Editing a minibinder against a dehydratase

The target is a dehydratase, or possibly one domain of it. The site of interest combines strands rich in charged side chains with loops and short helical stretches that offer nonpolar surface.

Target sequence: MGKYFEDFKIGERFNSPARTLTEADIVTFAGLSGDYNPLHTDEEFAKKTPFKGRVAHGLLTLAISEGLRARLALFEGTAIALLGVNNVRFISPVKAGDTIRVESRVASKRETSKQERGIIILKDVVKNQRNEVVMEAEITIMVRKKYYS

Starting binder, 87 residues: DEWKKYKLKKFDFEALKNNPSLSYAEKWEVAVKAYQEVHKDYEQVEKFYDADPEHPEVAAAYLAYEEVLARLHETQQEYLAEMGLSF

Predicted structure:
Amino acid sequence: MGKYFEDFKIGERFNSPARTLTEADIVTFAGLSGDYNPLHTDEEFAKKTPFKGRVAHGLLTLAISEGLRARLALFEGTAIALLGVNNVRFISPVKAGDTIRVESRVASKRETSKQERGIIILKDVVKNQRNEVVMEAEITIMVRKKYYS
Amino acid sequence: DEWKKYKLKKFDFEALKNNPSLSYAEKWEVAVKAYQEVHKDYEQVEKFYDADPEHPEVAAAYLAYEEVLARLHETQQEYLAEMGLSF
Repeated sequence: MGKYFEDFKIGERFNSPARTLTEADIVTFAGLSGDYNPLHTDEEFAKKTPFKGRVAHGLLTLAISEGLRARLALFEGTAIALLGVNNVRFISPVKAGDTIRVESRVASKRETSKQERGIIILKDVVKNQRNEVVMEAEITIMVRKKYYS
Repeated sequence: DEWKKYKLKKFDFEALKNNPSLSYAEKWEVAVKAYQEVHKDYEQVEKFYDADPEHPEVAAAYLAYEEVLARLHETQQEYLAEMGLSF
């Protein structure tokens, strides 16, 4: 069972497992999303850009980060809804062969008018194998409360 | 007191923006490096003070980090315009 609203403390940090991004991930996401921009799909085009090769879609990095955070099972059985992903910033490119992980911090907690639920806002930072930030975002999750009247 | 010296001087984005010796791509690379340094310093300060947002050092580090993030975004936008992404 994951954490209830009351179990989170502002400032609390969680570190996900790491995952190596592959060319198969990029190809699959291009097919899923329909985003075949040559930055992601045409190595001859991409190698002539400042990136010097194909890069992952920013949204692929976001999607993988959600999966990595999910492996922590913080909201298993306690999440009611993902309410938003806000202030997403793509800082540095991610390429096949890069290994990424997520550091999540509880940025705020908000009560709601419903006594059985609250809102957790996470600040997520995605880092590569060199500990460089590649993406950051705010994740807003409605979470069950353990105690209510 | 290295954080205060860092905050006061390290991120002169107006000088970067106006530097005639740097291409837009080079300006973007400098901005990304500045972000990585300020973010690292912010993390260290936040951890040292147990993420107390009211501690003066944490508040100052957060403002510096927010400024660098905003300037990085602006630099990225200028670089994309320079690459001829207007049609």

Every structure and every effect on binding here is a prediction model's presumably reasonable guess, and none has been measured. Each mutant edits the best binder so far, called the parent sequence, and is compared with it. The first parent sequence is the starting binder, which the model cannot place reliably on the target.

1. What does Q36K/K47R do in the binder's second helix? Predicted binding is weaker. The edits add a positive charge at position 36 and exchange one basic side chain for another at 47. Neither binder has a dependable pose, so contacts cannot explain the difference.

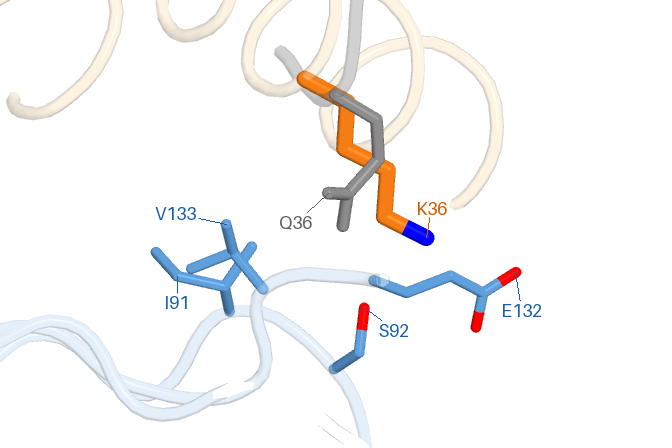
Q36K near target Ile91, Ser92, Glu132 and Val133, with the old side chain gray, the new one orange and target residues blue. These views use one predicted model apiece and draw its polar contacts as dashes; the description keeps to bonds found in a majority of the models.

2. How does Y35W/Y42R/Y65D fare? It weakens predicted binding. Three tyrosines in the binder's second and third helices give way to a larger ring, a base and an acid, and the binder's placement stays uncertain.

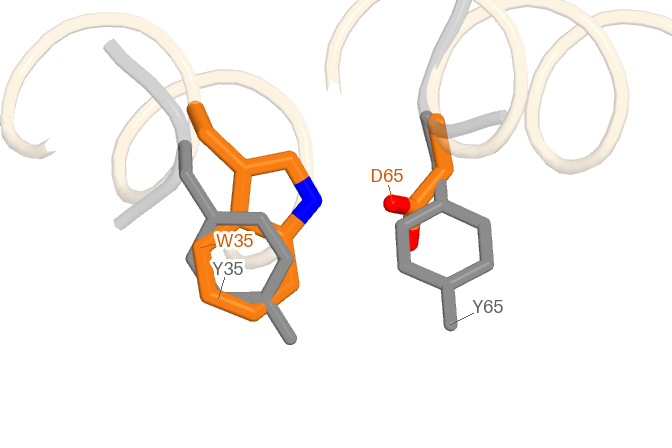
Y35W and Y65D, with the old binder laid onto the new pose.

3. Does S21A/E67N make a difference? Predicted binding is about the same. The binder loses a loop hydroxyl and a negative charge in its third helix without settling on the target, and the edits are not kept.

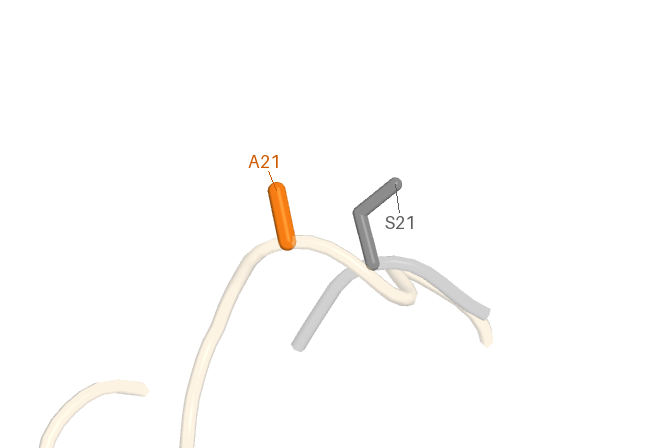
A close view of S21A.

4. What follows from Y35W/E46I/K47Y, all in the second helix? The mutant is predicted to bind more weakly. Enlarging a ring and replacing two charges makes this helix more hydrophobic, but no trustworthy interface appears.

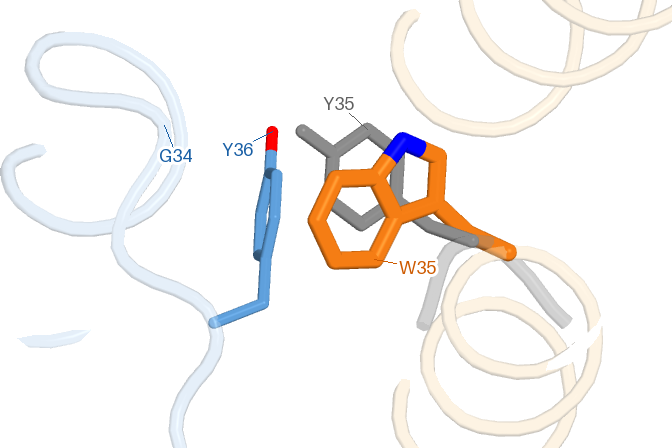
Y35W near target Gly34 and Tyr36, with the old binder laid onto the new pose.

5. What about E43H/E46S, which removes two acids from the same helix? Predicted binding comes out weaker. With no reliable pose before or after, the loss cannot be traced to a contact.

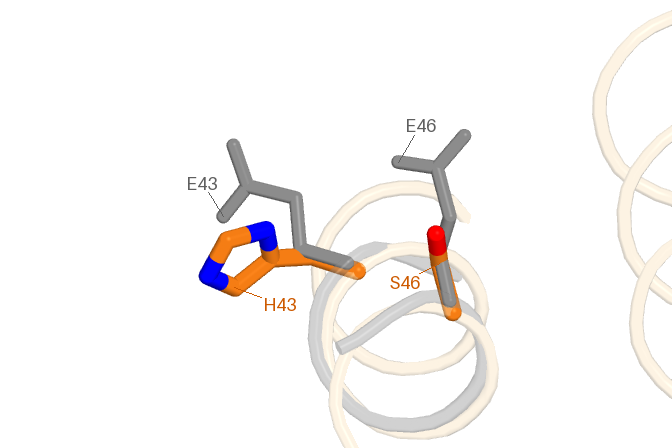
E46S and E43H, with the old binder superimposed on the new pose.

6. How does the binder respond to Q36M/A51S/Y79Q? Its predicted binding weakens. The second helix trades an amide for a nonpolar chain and gains a hydroxyl, while the third loses a ring. The pose is still unresolved, and the starting binder remains the parent sequence.

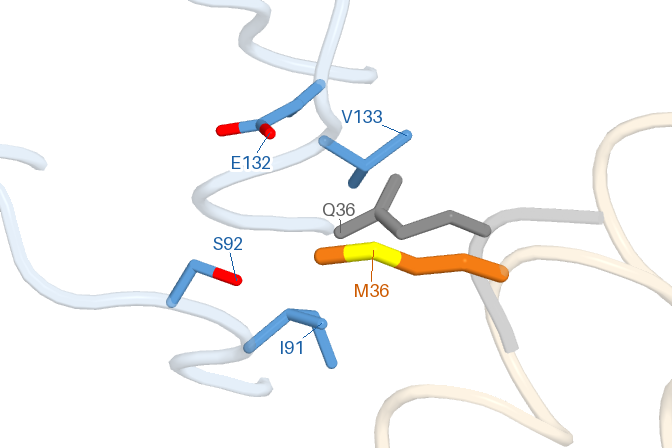
Q36M with target Ile91, Ser92, Glu132 and Val133.

7. What happens with Y42I/R71K, in the second and third helices? Predicted binding is much stronger, and this mutant becomes the parent sequence. The binder now takes a definite pose, yet neither its Ile42 nor its Lys71 touches the target consistently. The effect may be indirect, perhaps through how the helices sit together, and neither edit can be credited alone.

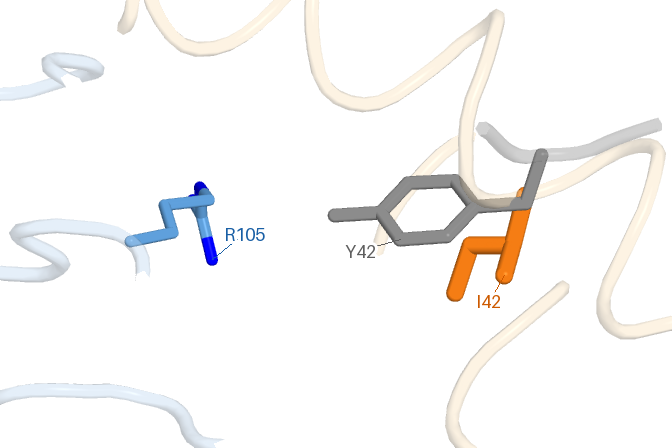
Y42I with target Arg105.

8. What comes of putting two aspartates in the second helix with Y35D/E46D? The result is weaker predicted binding. Binder Tyr35 hydrogen-bonds to target Arg89 and Glu136 and rests against target Ile91 and Glu136, whereas aspartate keeps only the Ile91 contact. Binder Asp46 preserves the glutamate's salt bridges to target Arg13 and Arg105. Elsewhere, binder Asp50 loses its bridge to target Arg13, and binder His73 leaves target Ile91. The missing reach of tyrosine is a plausible cause.

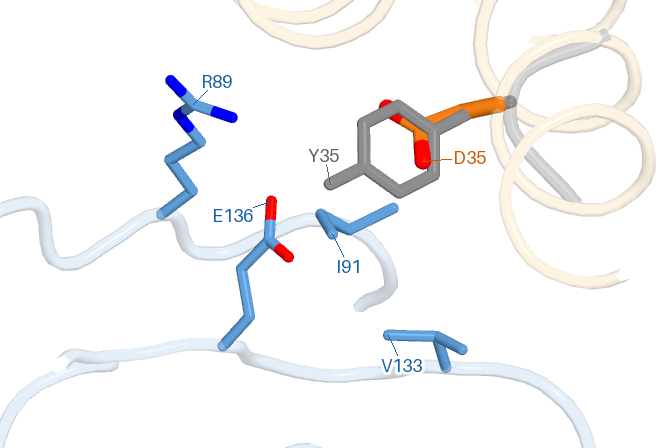
Y35D with target Arg89, Ile91, Val133 and Glu136.

9. How does H39F/L85D compare? Predicted binding is far weaker. In the binder's second helix, Phe39 still lies against target Val125 and Val133 but lacks histidine's hydrogen bond to target Glu136. In the binder's tail loop, Leu85 nestles against target Leu39, Thr49 and Pro50, contacts that aspartate gives up, probably because a charge suits this largely nonpolar patch poorly. Binder Tyr35 and Phe87 also lose some packing.

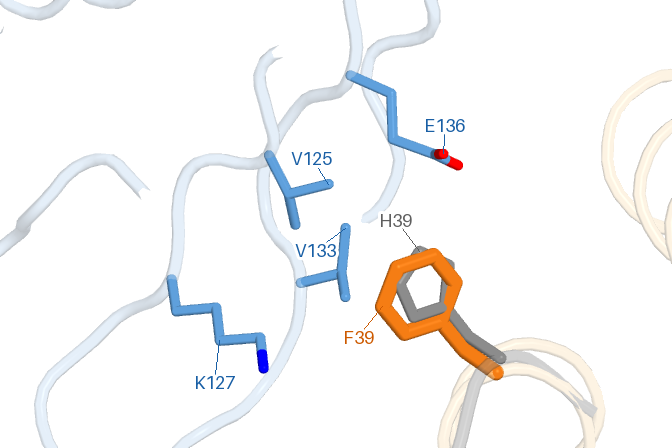
H39F among target Val125, Lys127, Val133 and Glu136.

10. What is the effect of Y62S/Q76R/F87L, in the third helix and tail? Binding is predicted to be weaker. Binder Ser62 loses tyrosine's hydrogen bond to target Arg105. Binder Leu87 retains most of phenylalanine's partners but, like binder His73, parts from target Ile91. Binder Arg76 packs against that isoleucine, which glutamine only grazes, and hydrogen-bonds to the backbone of target Phe90, apparently too little to compensate.

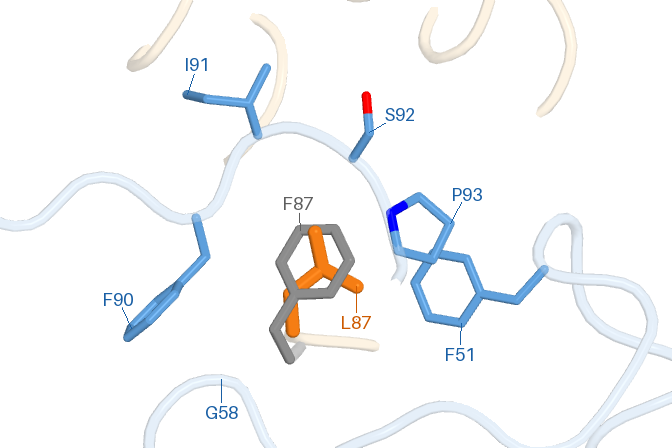
F87L with target Phe51, Gly58, Phe90, Ile91, Ser92 and Pro93.

11. Where does E66D/L85R lead? Predicted binding becomes much weaker, and the model can no longer place the binder with confidence. In the parent sequence, third-helix Glu66 forms salt bridges with target Arg89 and Lys123, and binder Leu85 covers the patch around target Pro50. A shorter acid may fall short of its partners, and arginine may fit that patch as poorly as aspartate.

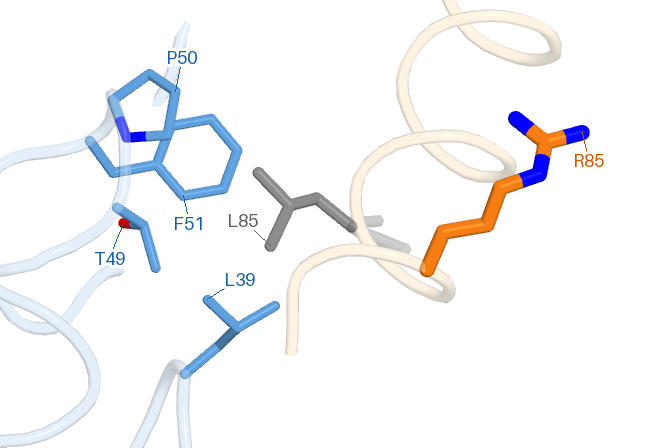
L85R near target Leu39, Thr49, Pro50 and Phe51, with the mutant laid onto the parent sequence's pose.

12. And Y35R/E66D? This mutant has far weaker predicted binding. Binder Arg35 keeps tyrosine's contact with target Ile91 and forms a salt bridge with target Glu136, but brings its positive charge close to target Arg89. Binder Asp66 loses both of the glutamate's bridges, while binder His39 and His73 slip off target Val125 and Ile91, respectively. Repulsion and lost reach may both contribute.

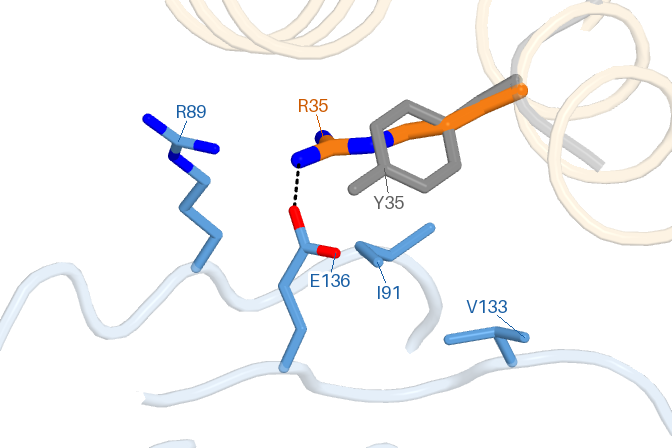
Y35R beside target Arg89, Ile91, Val133 and Glu136.

13. Does P56E/A59L/K71R, in the third helix, shift anything? Predicted binding is essentially unchanged, and the parent sequence stays. None of these positions has a lasting target contact before or after. Binder Phe87 gains a backbone hydrogen bond with target Gly58 and loses its packing against target Ile91.

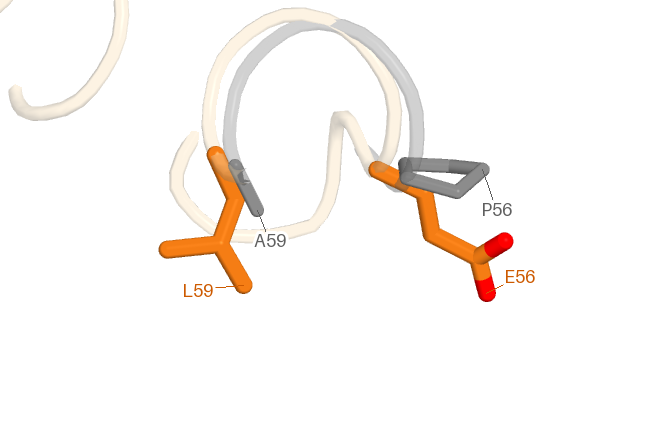
A close view of P56E and A59L.

14. What do the conservative edits Y49F/L69F/L85V bring? They make predicted binding much weaker. Binder position 49 loses a glancing contact with target Arg105, and position 69 still only brushes target Arg89. Binder Val85 keeps leucine's partners and adds target Phe51. Binder His39 loses its hydrogen bond to target Glu136, while binder His73 gains one to the backbone of target Phe90. These modest shifts do not readily explain so large a drop.

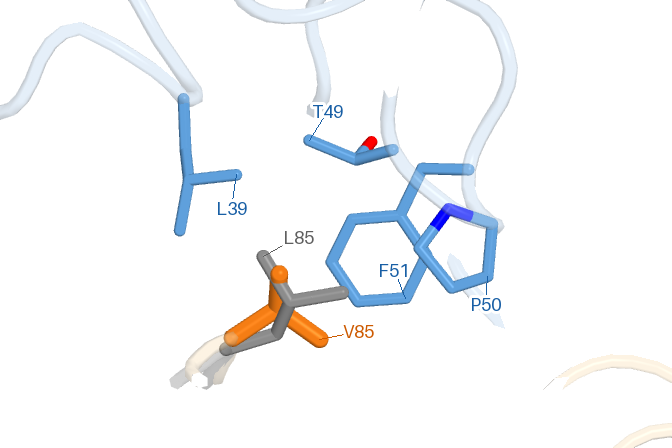
L85V with target Leu39, Thr49, Pro50 and Phe51.

15. How does I42Y/P56E/A60K turn out? Predicted binding is stronger, and all three edits enter the parent sequence. Unlike isoleucine, the restored binder Tyr42 lies against target Lys123 and hydrogen-bonds to it, while positions 56 and 60 in the third helix still make no steady contact. Binder Glu46 gains a salt bridge to the same lysine, and binder Phe87 trades its contact with target Ile91 for a backbone hydrogen bond with target Gly58. Binder Glu66 loses its bridge to target Arg89, and binder Tyr35 its packing against target Glu136. The new contacts with the lysine are a plausible source of the gain, though no mutant isolates them.

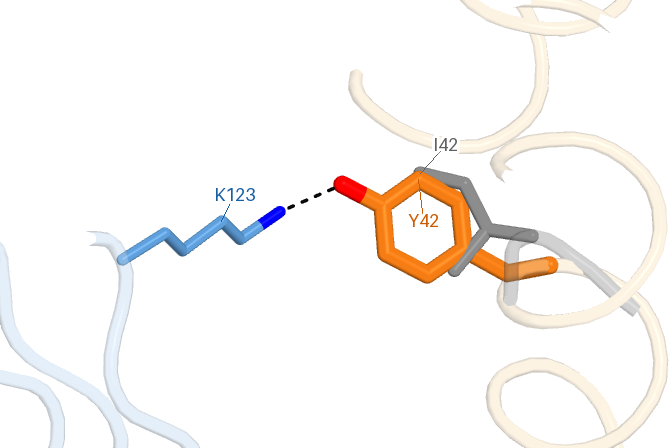
I42Y with target Lys123.

16. What happens when A59R/V68E adds two charges to the third helix? Predicted binding holds about level, and the edits are not carried forward. Neither the old nor the new side chains engage the target steadily, which may be why the charges are tolerated.

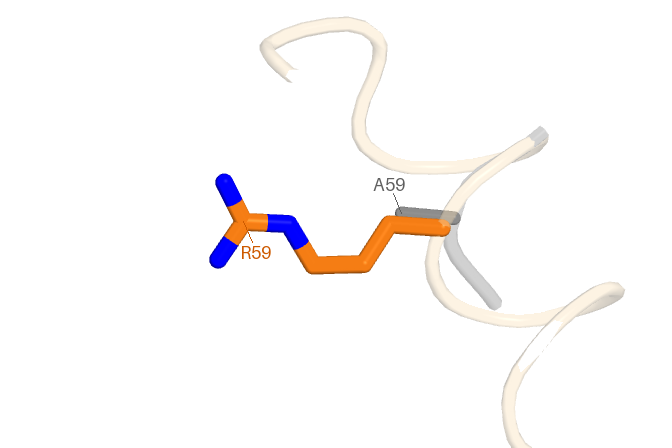
A close view of A59R.

The best design is mutant 15, with far stronger predicted binding than the start. Its net edits are P56E/A60K/R71K, none in steady contact with the target, so direct contacts do not explain the overall gain.

Final sequence: DEWKKYKLKKFDFEALKNNPSLSYAEKWEVAVKAYQEVHKDYEQVEKFYDADPEHEEVAKAYLAYEEVLAKLHETQQEYLAEMGLSF

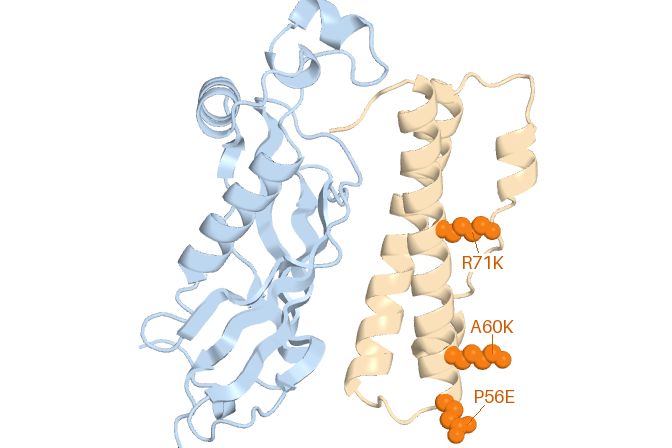
The whole final complex, with the target pale blue, the binder pale orange and side chains that differ from the start as orange spheres.

What does this target want from a binder? At its loops, the predictions favor nonpolar side chains: binder Leu85 against target Leu39, Thr49 and Pro50, and binder Phe87 against target Phe51, Phe90 and Pro93. Binder Ala25, Trp28, Leu80 and Met83 complete the cover over target Pro50 and Phe51.

Along the strands, they favor side chains that both pack and hydrogen-bond. Binder Tyr35 and His39 meet target Glu136, binder Gln36 meets target Ser92 and Val133, and binder Tyr42 meets target Lys123. Acids suit the basic surface, with binder Glu46 and Asp50 pairing with target Arg13 and Arg105, and binder Glu43 with target Lys127.

The predictions argue against a charged or smaller residue at binder position 85, a charge at 35, loss of hydrogen bonding at 39, and shorter acids at 46 or 66. Each of these warnings is an inference from edits made in combination.